# Mutations in a minibinder against a HIT domain-containing protein

Target, a HIT domain-containing protein: MSCLICERIQWIEKEKNPYFVAELDTGYAVIGDHQYFKGYSLFLCKEHKSELHMLRPTFKRTFLMEMSLVAEAVQKAFGAEKMNYELLGNGDSHMHWHLFPRKENDAPIKGPVWWVDREDMFAEEVKPAEDELEKLRDRLRAEIERLITAR

Starting minibinder, 68 residues: MSEELKQFAEEIRQRLAKTKDPEYREVLEEILREYREYAASGESTPESDQELLHSLKIYLRMFMRFFQ

The predicted pose of the binder on its target:
Amino acid sequence: MSCLICERIQWIEKEKNPYFVAELDTGYAVIGDHQYFKGYSLFLCKEHKSELHMLRPTFKRTFLMEMSLVAEAVQKAFGAEKMNYELLGNGDSHMHWHLFPRKENDAPIKGPVWWVDREDMFAEEVKPAEDELEKLRDRLRAEIERLITAR
Amino acid sequence: MSEELKQFAEEIRQRLAKTKDPEYREVLEEILREYREYAASGESTPESDQELLHSLKIYLRMFMRFFQ
Repeated sequence: MSCLICERIQWIEKEKNPYFVAELDTGYAVIGDHQYFKGYSLFLCKEHKSELHMLRPTFKRTFLMEMSLVAEAVQKAFGAEKMNYELLGNGDSHMHWHLFPRKENDAPIKGPVWWVDREDMFAEEVKPAEDELEKLRDRLRAEIERLITAR
Repeated sequence: MSEELKQFAEEIRQRLAKTKDPEYREVLEEILREYREYAASGESTPESDQELLHSLKIYLRMFMRFFQ
């Protein structure tokens, strides 16, 4: 059975994933391929596990702390007033966090990410062009690196 | 169990004996707890030894990076 998240990780390891931002100890930060909420990013777990409770305790603690660091970087890089965090997996069960930077009036109805019309969320217009993707990657990478080196 | 894993656990015990910082003590105790549970499980293989060692080391590194 194929795993799309494992494939994306393999592409990072082969330097072929254009969405790749940074590697941490437990996962990979990447830019999301739909930018309805500008700065939408993911944190892909390095381990092929479907649930948090399947992780060794020390790996799990590190994974959660690193996810929180990436979320802080997303918030600072993209000026979010609020972060939304999703750990779902109904499509691909391999754990990956969705990190959405939110701002006032960023959607027609004030509410969670999944209240946005799917047609709008996945519209061609919200896919980042190559130059926009490069800017998103560079901004997030800089913030992640700054937070890692800050004590 | 691999010698590298045993030596890491001994290093953690030595650090625990020296520190008074309660947060650092808690991290070291968590590491030793997971090590002891693994040692008692009877499930040691070269692969699982390395997986555990890696997990314990990155947990300690996270603490040292972000809280020390």

The site centred on a target helix bearing Pro57, Thr58, Phe59, Arg61, Thr62, Met65 and Leu69. It also took in the target's loop residues Asp25 and Arg56 and its helical Ile148. The starting binder met this surface mainly through helix 3, with Glu30 and Glu34 contributing from helix 2. All structures and binding outcomes described here were computed, and none was measured.

## 1. Binder Met62 and Arg65

With histidine in place of Met62 and glutamine in place of Arg65, predicted binding was far weaker than for the starting design. Met62 had rested against target Arg61, Thr62 and Met65, and Arg65 against target Ile148. The mutant could not be placed reliably, perhaps for loss of nonpolar contact, though the pairing obscured each mutation's share.

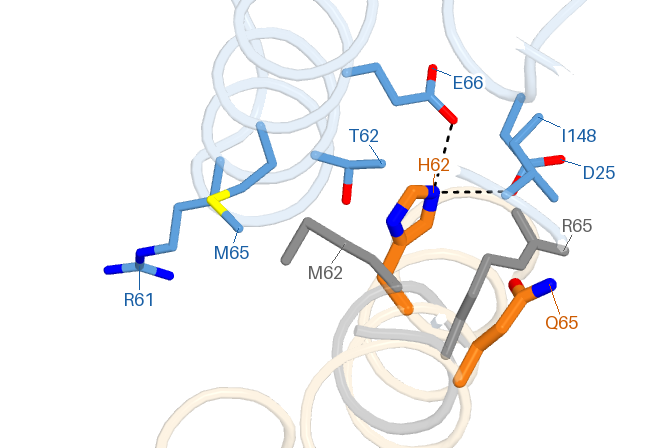
Histidine in place of Met62 and glutamine in place of Arg65 (old side chains gray, new orange), with target residues including Arg61, Thr62, Met65 and Ile148 in blue. The close-ups each come from a single predicted structure, whose polar contacts are dashed; the discussion ignores those that don't recur across predictions.

## 2. Binder Ser55

Tyrosine in place of Ser55 made the modelled interface deteriorate sharply. The serine had hydrogen-bonded to target Thr58 and the backbone of target Phe59. No dependable pose emerged, plausibly because a ring could not fit where a small hydroxyl had approached the backbone.

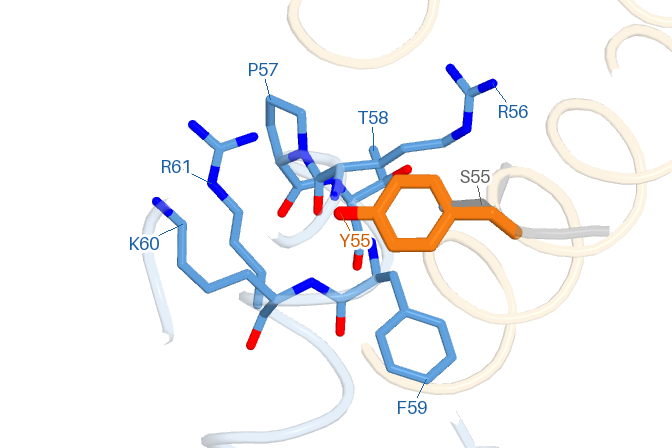
Tyrosine in place of Ser55, overlaid on the earlier pose, with target Thr58, Phe59 and their neighbours.

## 3. Binder Arg65

On its own, glutamine in place of Arg65 weakened predicted binding. Arginine had lain against target Ile148, whereas the mutant's placement was uncertain, so length or charge may have mattered. The larger loss in mutant 1 suggested that the histidine had done additional harm.

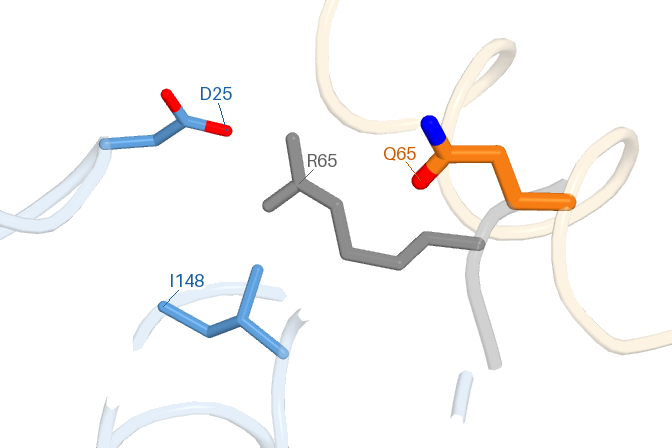
Glutamine in place of Arg65, with target Asp25 and Ile148.

## 4. Binder Leu52

The modelled interface deteriorated with tyrosine in place of Leu52. This helix 3 leucine had leaned on target Arg56, and the mutant had no well-defined pose. A compact aliphatic group may have fitted beside the arginine better than a bulky phenol.

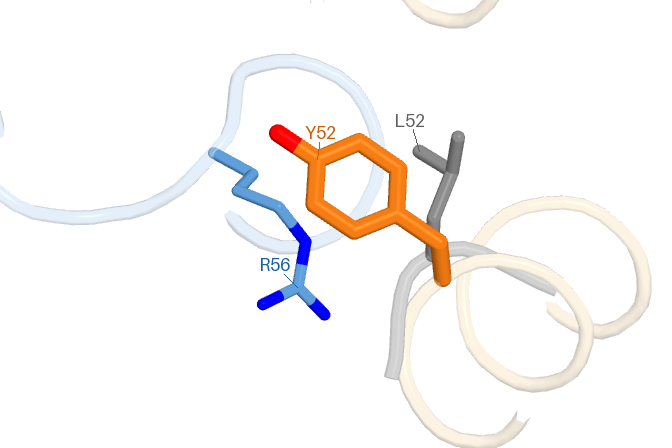
Tyrosine in place of Leu52, with target Arg56.

## 5. Binder Glu34 and Arg65

Tyrosine in place of Glu34, combined with valine in place of Arg65, gave much weaker predicted binding. Glu34 had contacted target Pro57 and Thr58, hydrogen-bonding to the threonine's side chain and backbone, while Arg65 had met target Ile148. Losing either set of interactions could have left the mutant without a credible pose.

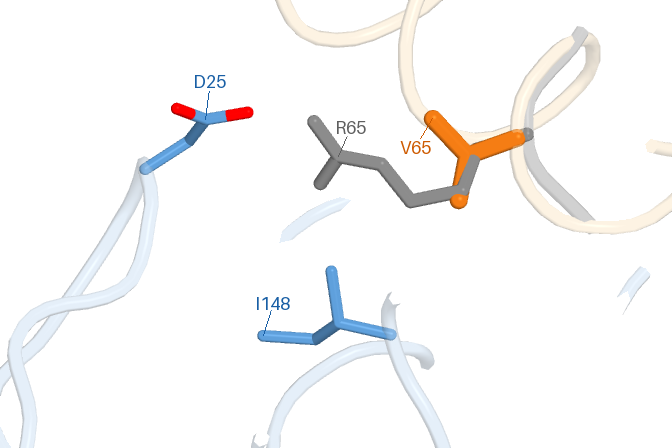
Valine in place of Arg65, overlaid on the earlier pose, with target Asp25 and Ile148.

## 6. Binder Glu30

Predicted binding became far weaker with glutamine in place of Glu30. The glutamate had lain along target Arg61 and formed a salt bridge with it, but the mutant's position was unresolved. Because glutamine is similar in size but neutral, the lost negative charge was the likely cause.

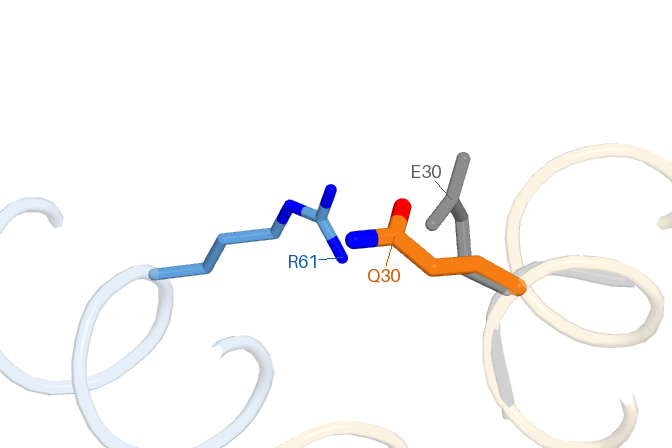
Glutamine in place of Glu30, overlaid on the earlier pose, with target Arg61.

## 7. Binder Ile58

Glutamine in place of Ile58 caused a large deterioration of the modelled interface. Isoleucine had nestled among target Asp25, Phe59 and Thr62. No trustworthy arrangement was found for the mutant, suggesting that a polar amide was a poor substitute for hydrocarbon beside the phenylalanine.

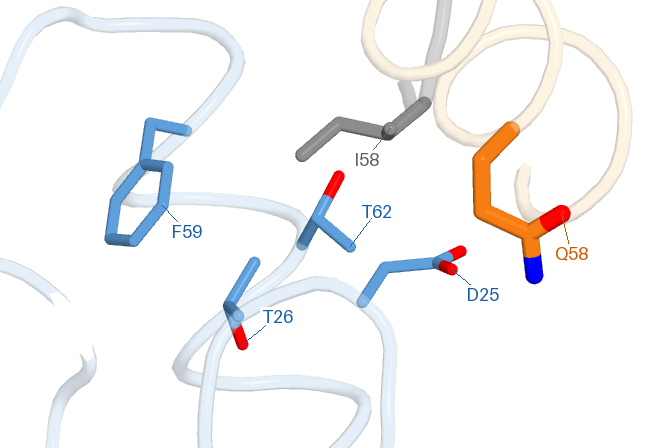
Glutamine in place of Ile58, with target Asp25, Thr26, Phe59 and Thr62.

## 8. Binder Glu51

A mutant with leucine in place of Glu51 showed weaker predicted binding. The helix 3 glutamate had only grazed target Arg56, yet the pose became uncertain without it. Charge attraction, which acts beyond close contact, may have contributed. The starting design remained the current lead.

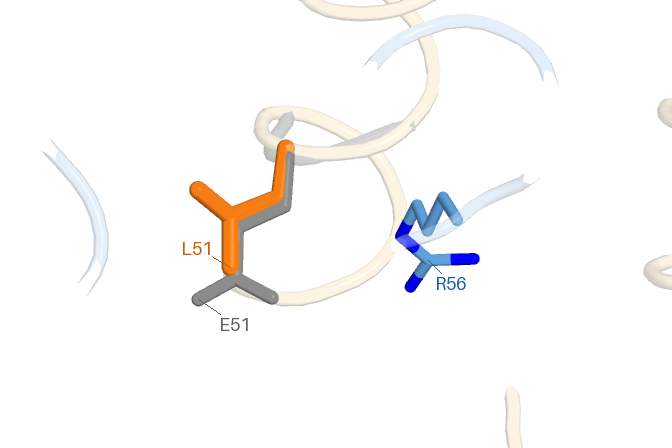
Leucine in place of Glu51, overlaid on the earlier pose, with target Arg56.

## 9. Binder Ser48 and Phe63

With asparagine in place of Ser48 and tyrosine in place of Phe63, the modelled interface improved, and this mutant became the current lead. Before and after, position 48 only brushed target Arg56, and position 63 made no lasting target contact. Elsewhere on helix 3, binder Glu51 gained a salt bridge to target Arg56. The benefit may therefore have been indirect, and could not be assigned to either mutation.

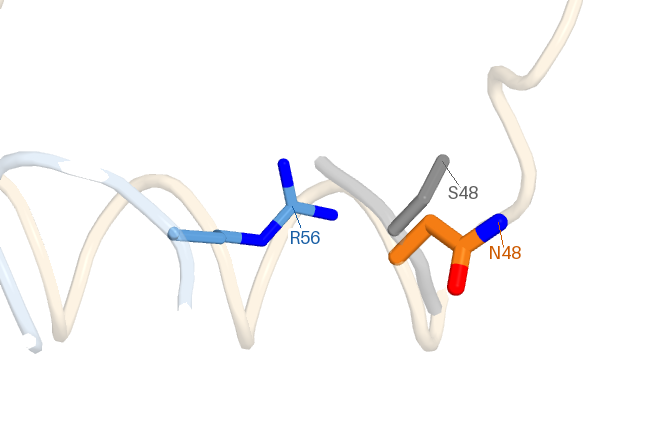
Asparagine in place of Ser48, with target Arg56.

## 10. Binder His54

Tyrosine in place of His54 strengthened predicted binding and was carried forward. The histidine, on helix 3, had made no consistent contact, whereas tyrosine hydrogen-bonded to the backbone of target Asp25. Its greater reach probably gave the binder another hold on that loop.

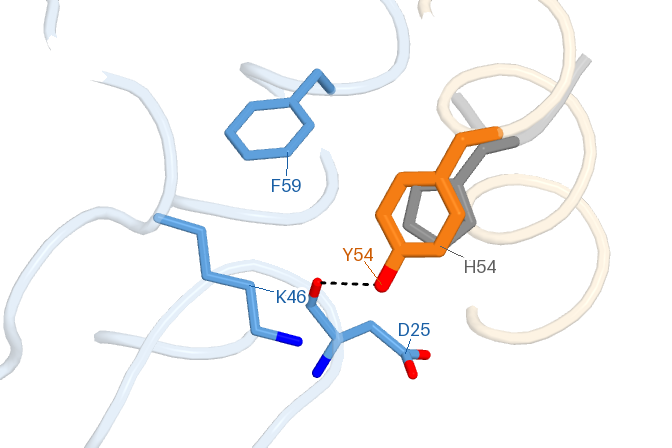
Tyrosine in place of His54, with target Asp25, Lys46 and Phe59.

## 11. Binder Ser55

Introduced into the current lead, tyrosine in place of Ser55 again left predicted binding far weaker. Serine's hydrogen bonds with target Thr58 and the target Phe59 backbone gave way to an unreliable pose. The intervening mutations had apparently made no room for a ring.

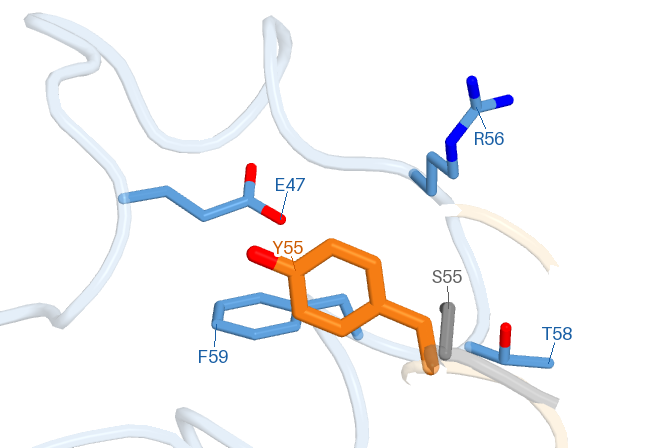
Tyrosine in place of Ser55, overlaid on the earlier pose, with target Glu47, Arg56, Thr58 and Phe59.

## 12. Binder Tyr59 and Arg65

When lysine in place of Tyr59 accompanied glutamine in place of Arg65, the modelled interface deteriorated severely. Tyr59 had covered target Thr58 and Arg61, while Arg65 in the current lead touched target Ile148 and formed a salt bridge with target Asp25. The mutant lacked a convincing pose. Lysine may have been repelled by target Arg61, but its effect was not isolated, and the glutamine had already been unfavourable alone.

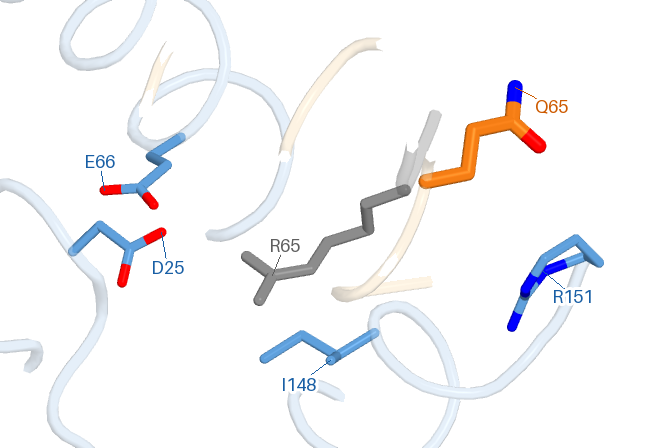
Glutamine in place of Arg65, overlaid on the earlier pose, with target Asp25, Glu66, Ile148 and Arg151.

## 13. Binder Leu56

Methionine in place of Leu56 left predicted binding essentially unchanged and was not retained. Leucine had sat against target Thr58, which methionine merely skimmed. Binder Ser55 gained contact with target Arg56, while binder Arg65 lost its salt bridge to target Asp25. These shifts may have roughly cancelled.

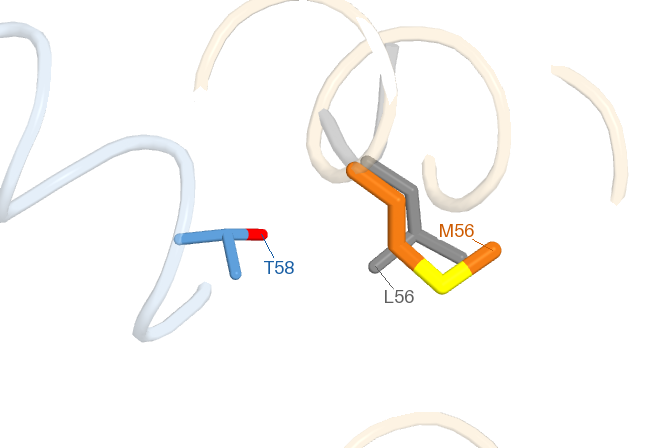
Methionine in place of Leu56, with target Thr58.

## 14. Binder Glu30

Aspartate in place of Glu30 improved the modelled interface and joined the current lead. Glutamate's close contact and salt bridge with target Arg61 dwindled to a glancing touch, so the contacts did not explain the gain. Taken with mutant 6, the result suggested that keeping the charge mattered more than keeping the length.

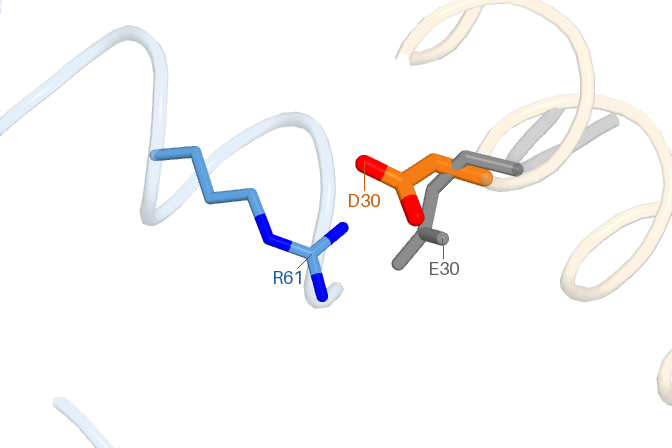
Aspartate in place of Glu30, with target Arg61.

## 15. Binder Ile58

With aspartate in place of Ile58, predicted binding was much weaker. Isoleucine had again fitted against target Asp25, Phe59 and Thr62, and the mutant could not be positioned with confidence. As with glutamine, lost hydrophobic contact was a likely cause, possibly compounded by repulsion from target Asp25.

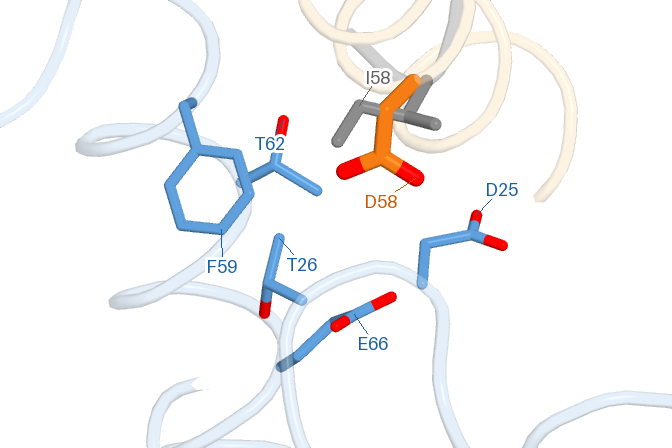
Aspartate in place of Ile58, overlaid on the earlier pose, with target residues including Asp25, Phe59 and Thr62.

## 16. Binder Glu34 and Phe66

Isoleucine in place of Glu34 and tyrosine in place of Phe66 together brought a steep deterioration of the modelled interface. Isoleucine could not reproduce glutamate's side-chain hydrogen bonds to target Thr58, and tyrosine added a hydroxyl where phenylalanine had met the nonpolar target residues Met65 and Leu69. Either could have accounted for the mutant's ill-defined pose.

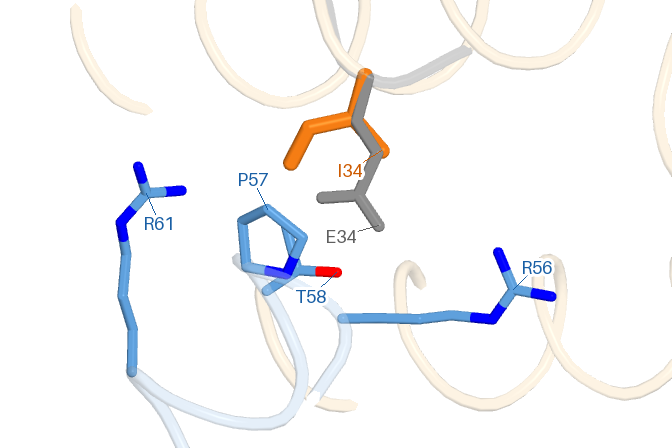
Isoleucine in place of Glu34, overlaid on the earlier pose, with target Arg56, Pro57, Thr58 and Arg61.

## 17. Binder Ile12 and Glu29

Threonine in place of Ile12, paired with glutamine in place of Glu29, gave stronger predicted binding, and both were kept. Neither position, on helices 1 and 2 respectively, engaged the target steadily before or after. The contacts offered no explanation, and the two effects were not separated.

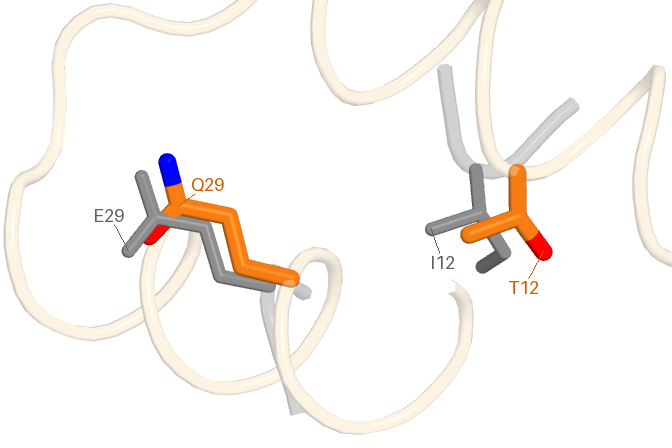
Threonine in place of Ile12 and glutamine in place of Glu29, with no target residue near enough to be drawn.

## The final design and the target's preferences

Mutant 17 was the best design overall: MSEELKQFAEETRQRLAKTKDPEYREVLQDILREYREYAASGESTPENDQELLYSLKIYLRMYMRFFQ

It carried Thr12, Gln29, Asp30, Asn48, Tyr54 and Tyr63. Its interface was modelled with confidence, and its predicted binding was far stronger than that of the starting design. In this complex, binder Asp30 did form a salt bridge with target Arg61, while binder Arg65 was no longer among the steady contacts.

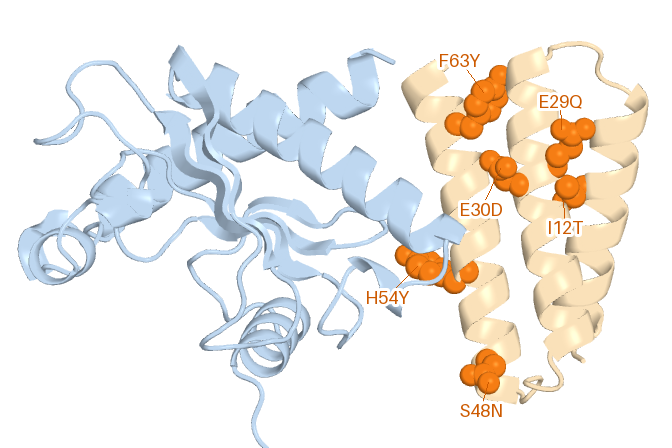
The whole final complex, with the target pale blue, the binder pale orange and side chains that differ from the start as orange spheres.

The predictions favoured a hydrophobic face on binder helix 3, with Ile58 against target Phe59 and Thr62, and Met62, Phe66 and Phe67 around target Met65. Binder Tyr59 and Leu56 covered target Thr58, with methionine tolerated at position 56, and Leu52 lay against target Arg56. The evidence was clearest for Ile58, since Tyr59, Met62 and Phe66 were changed only in double mutants and Phe67 was never varied.

Around that face, the models favoured a small hydrogen-bonding serine at binder position 55, Glu34 bonded to target Thr58, and Tyr54 reaching the target Asp25 backbone. Charges were complementary: binder Asp30 paired with target Arg61, binder Glu51 with target Arg56, and binder Arg61 with target Asp25. On the binder, the predictions argued against tyrosine at 52 or 55, polar residues at 58, neutralising 30 or 51, and glutamine in place of Arg65.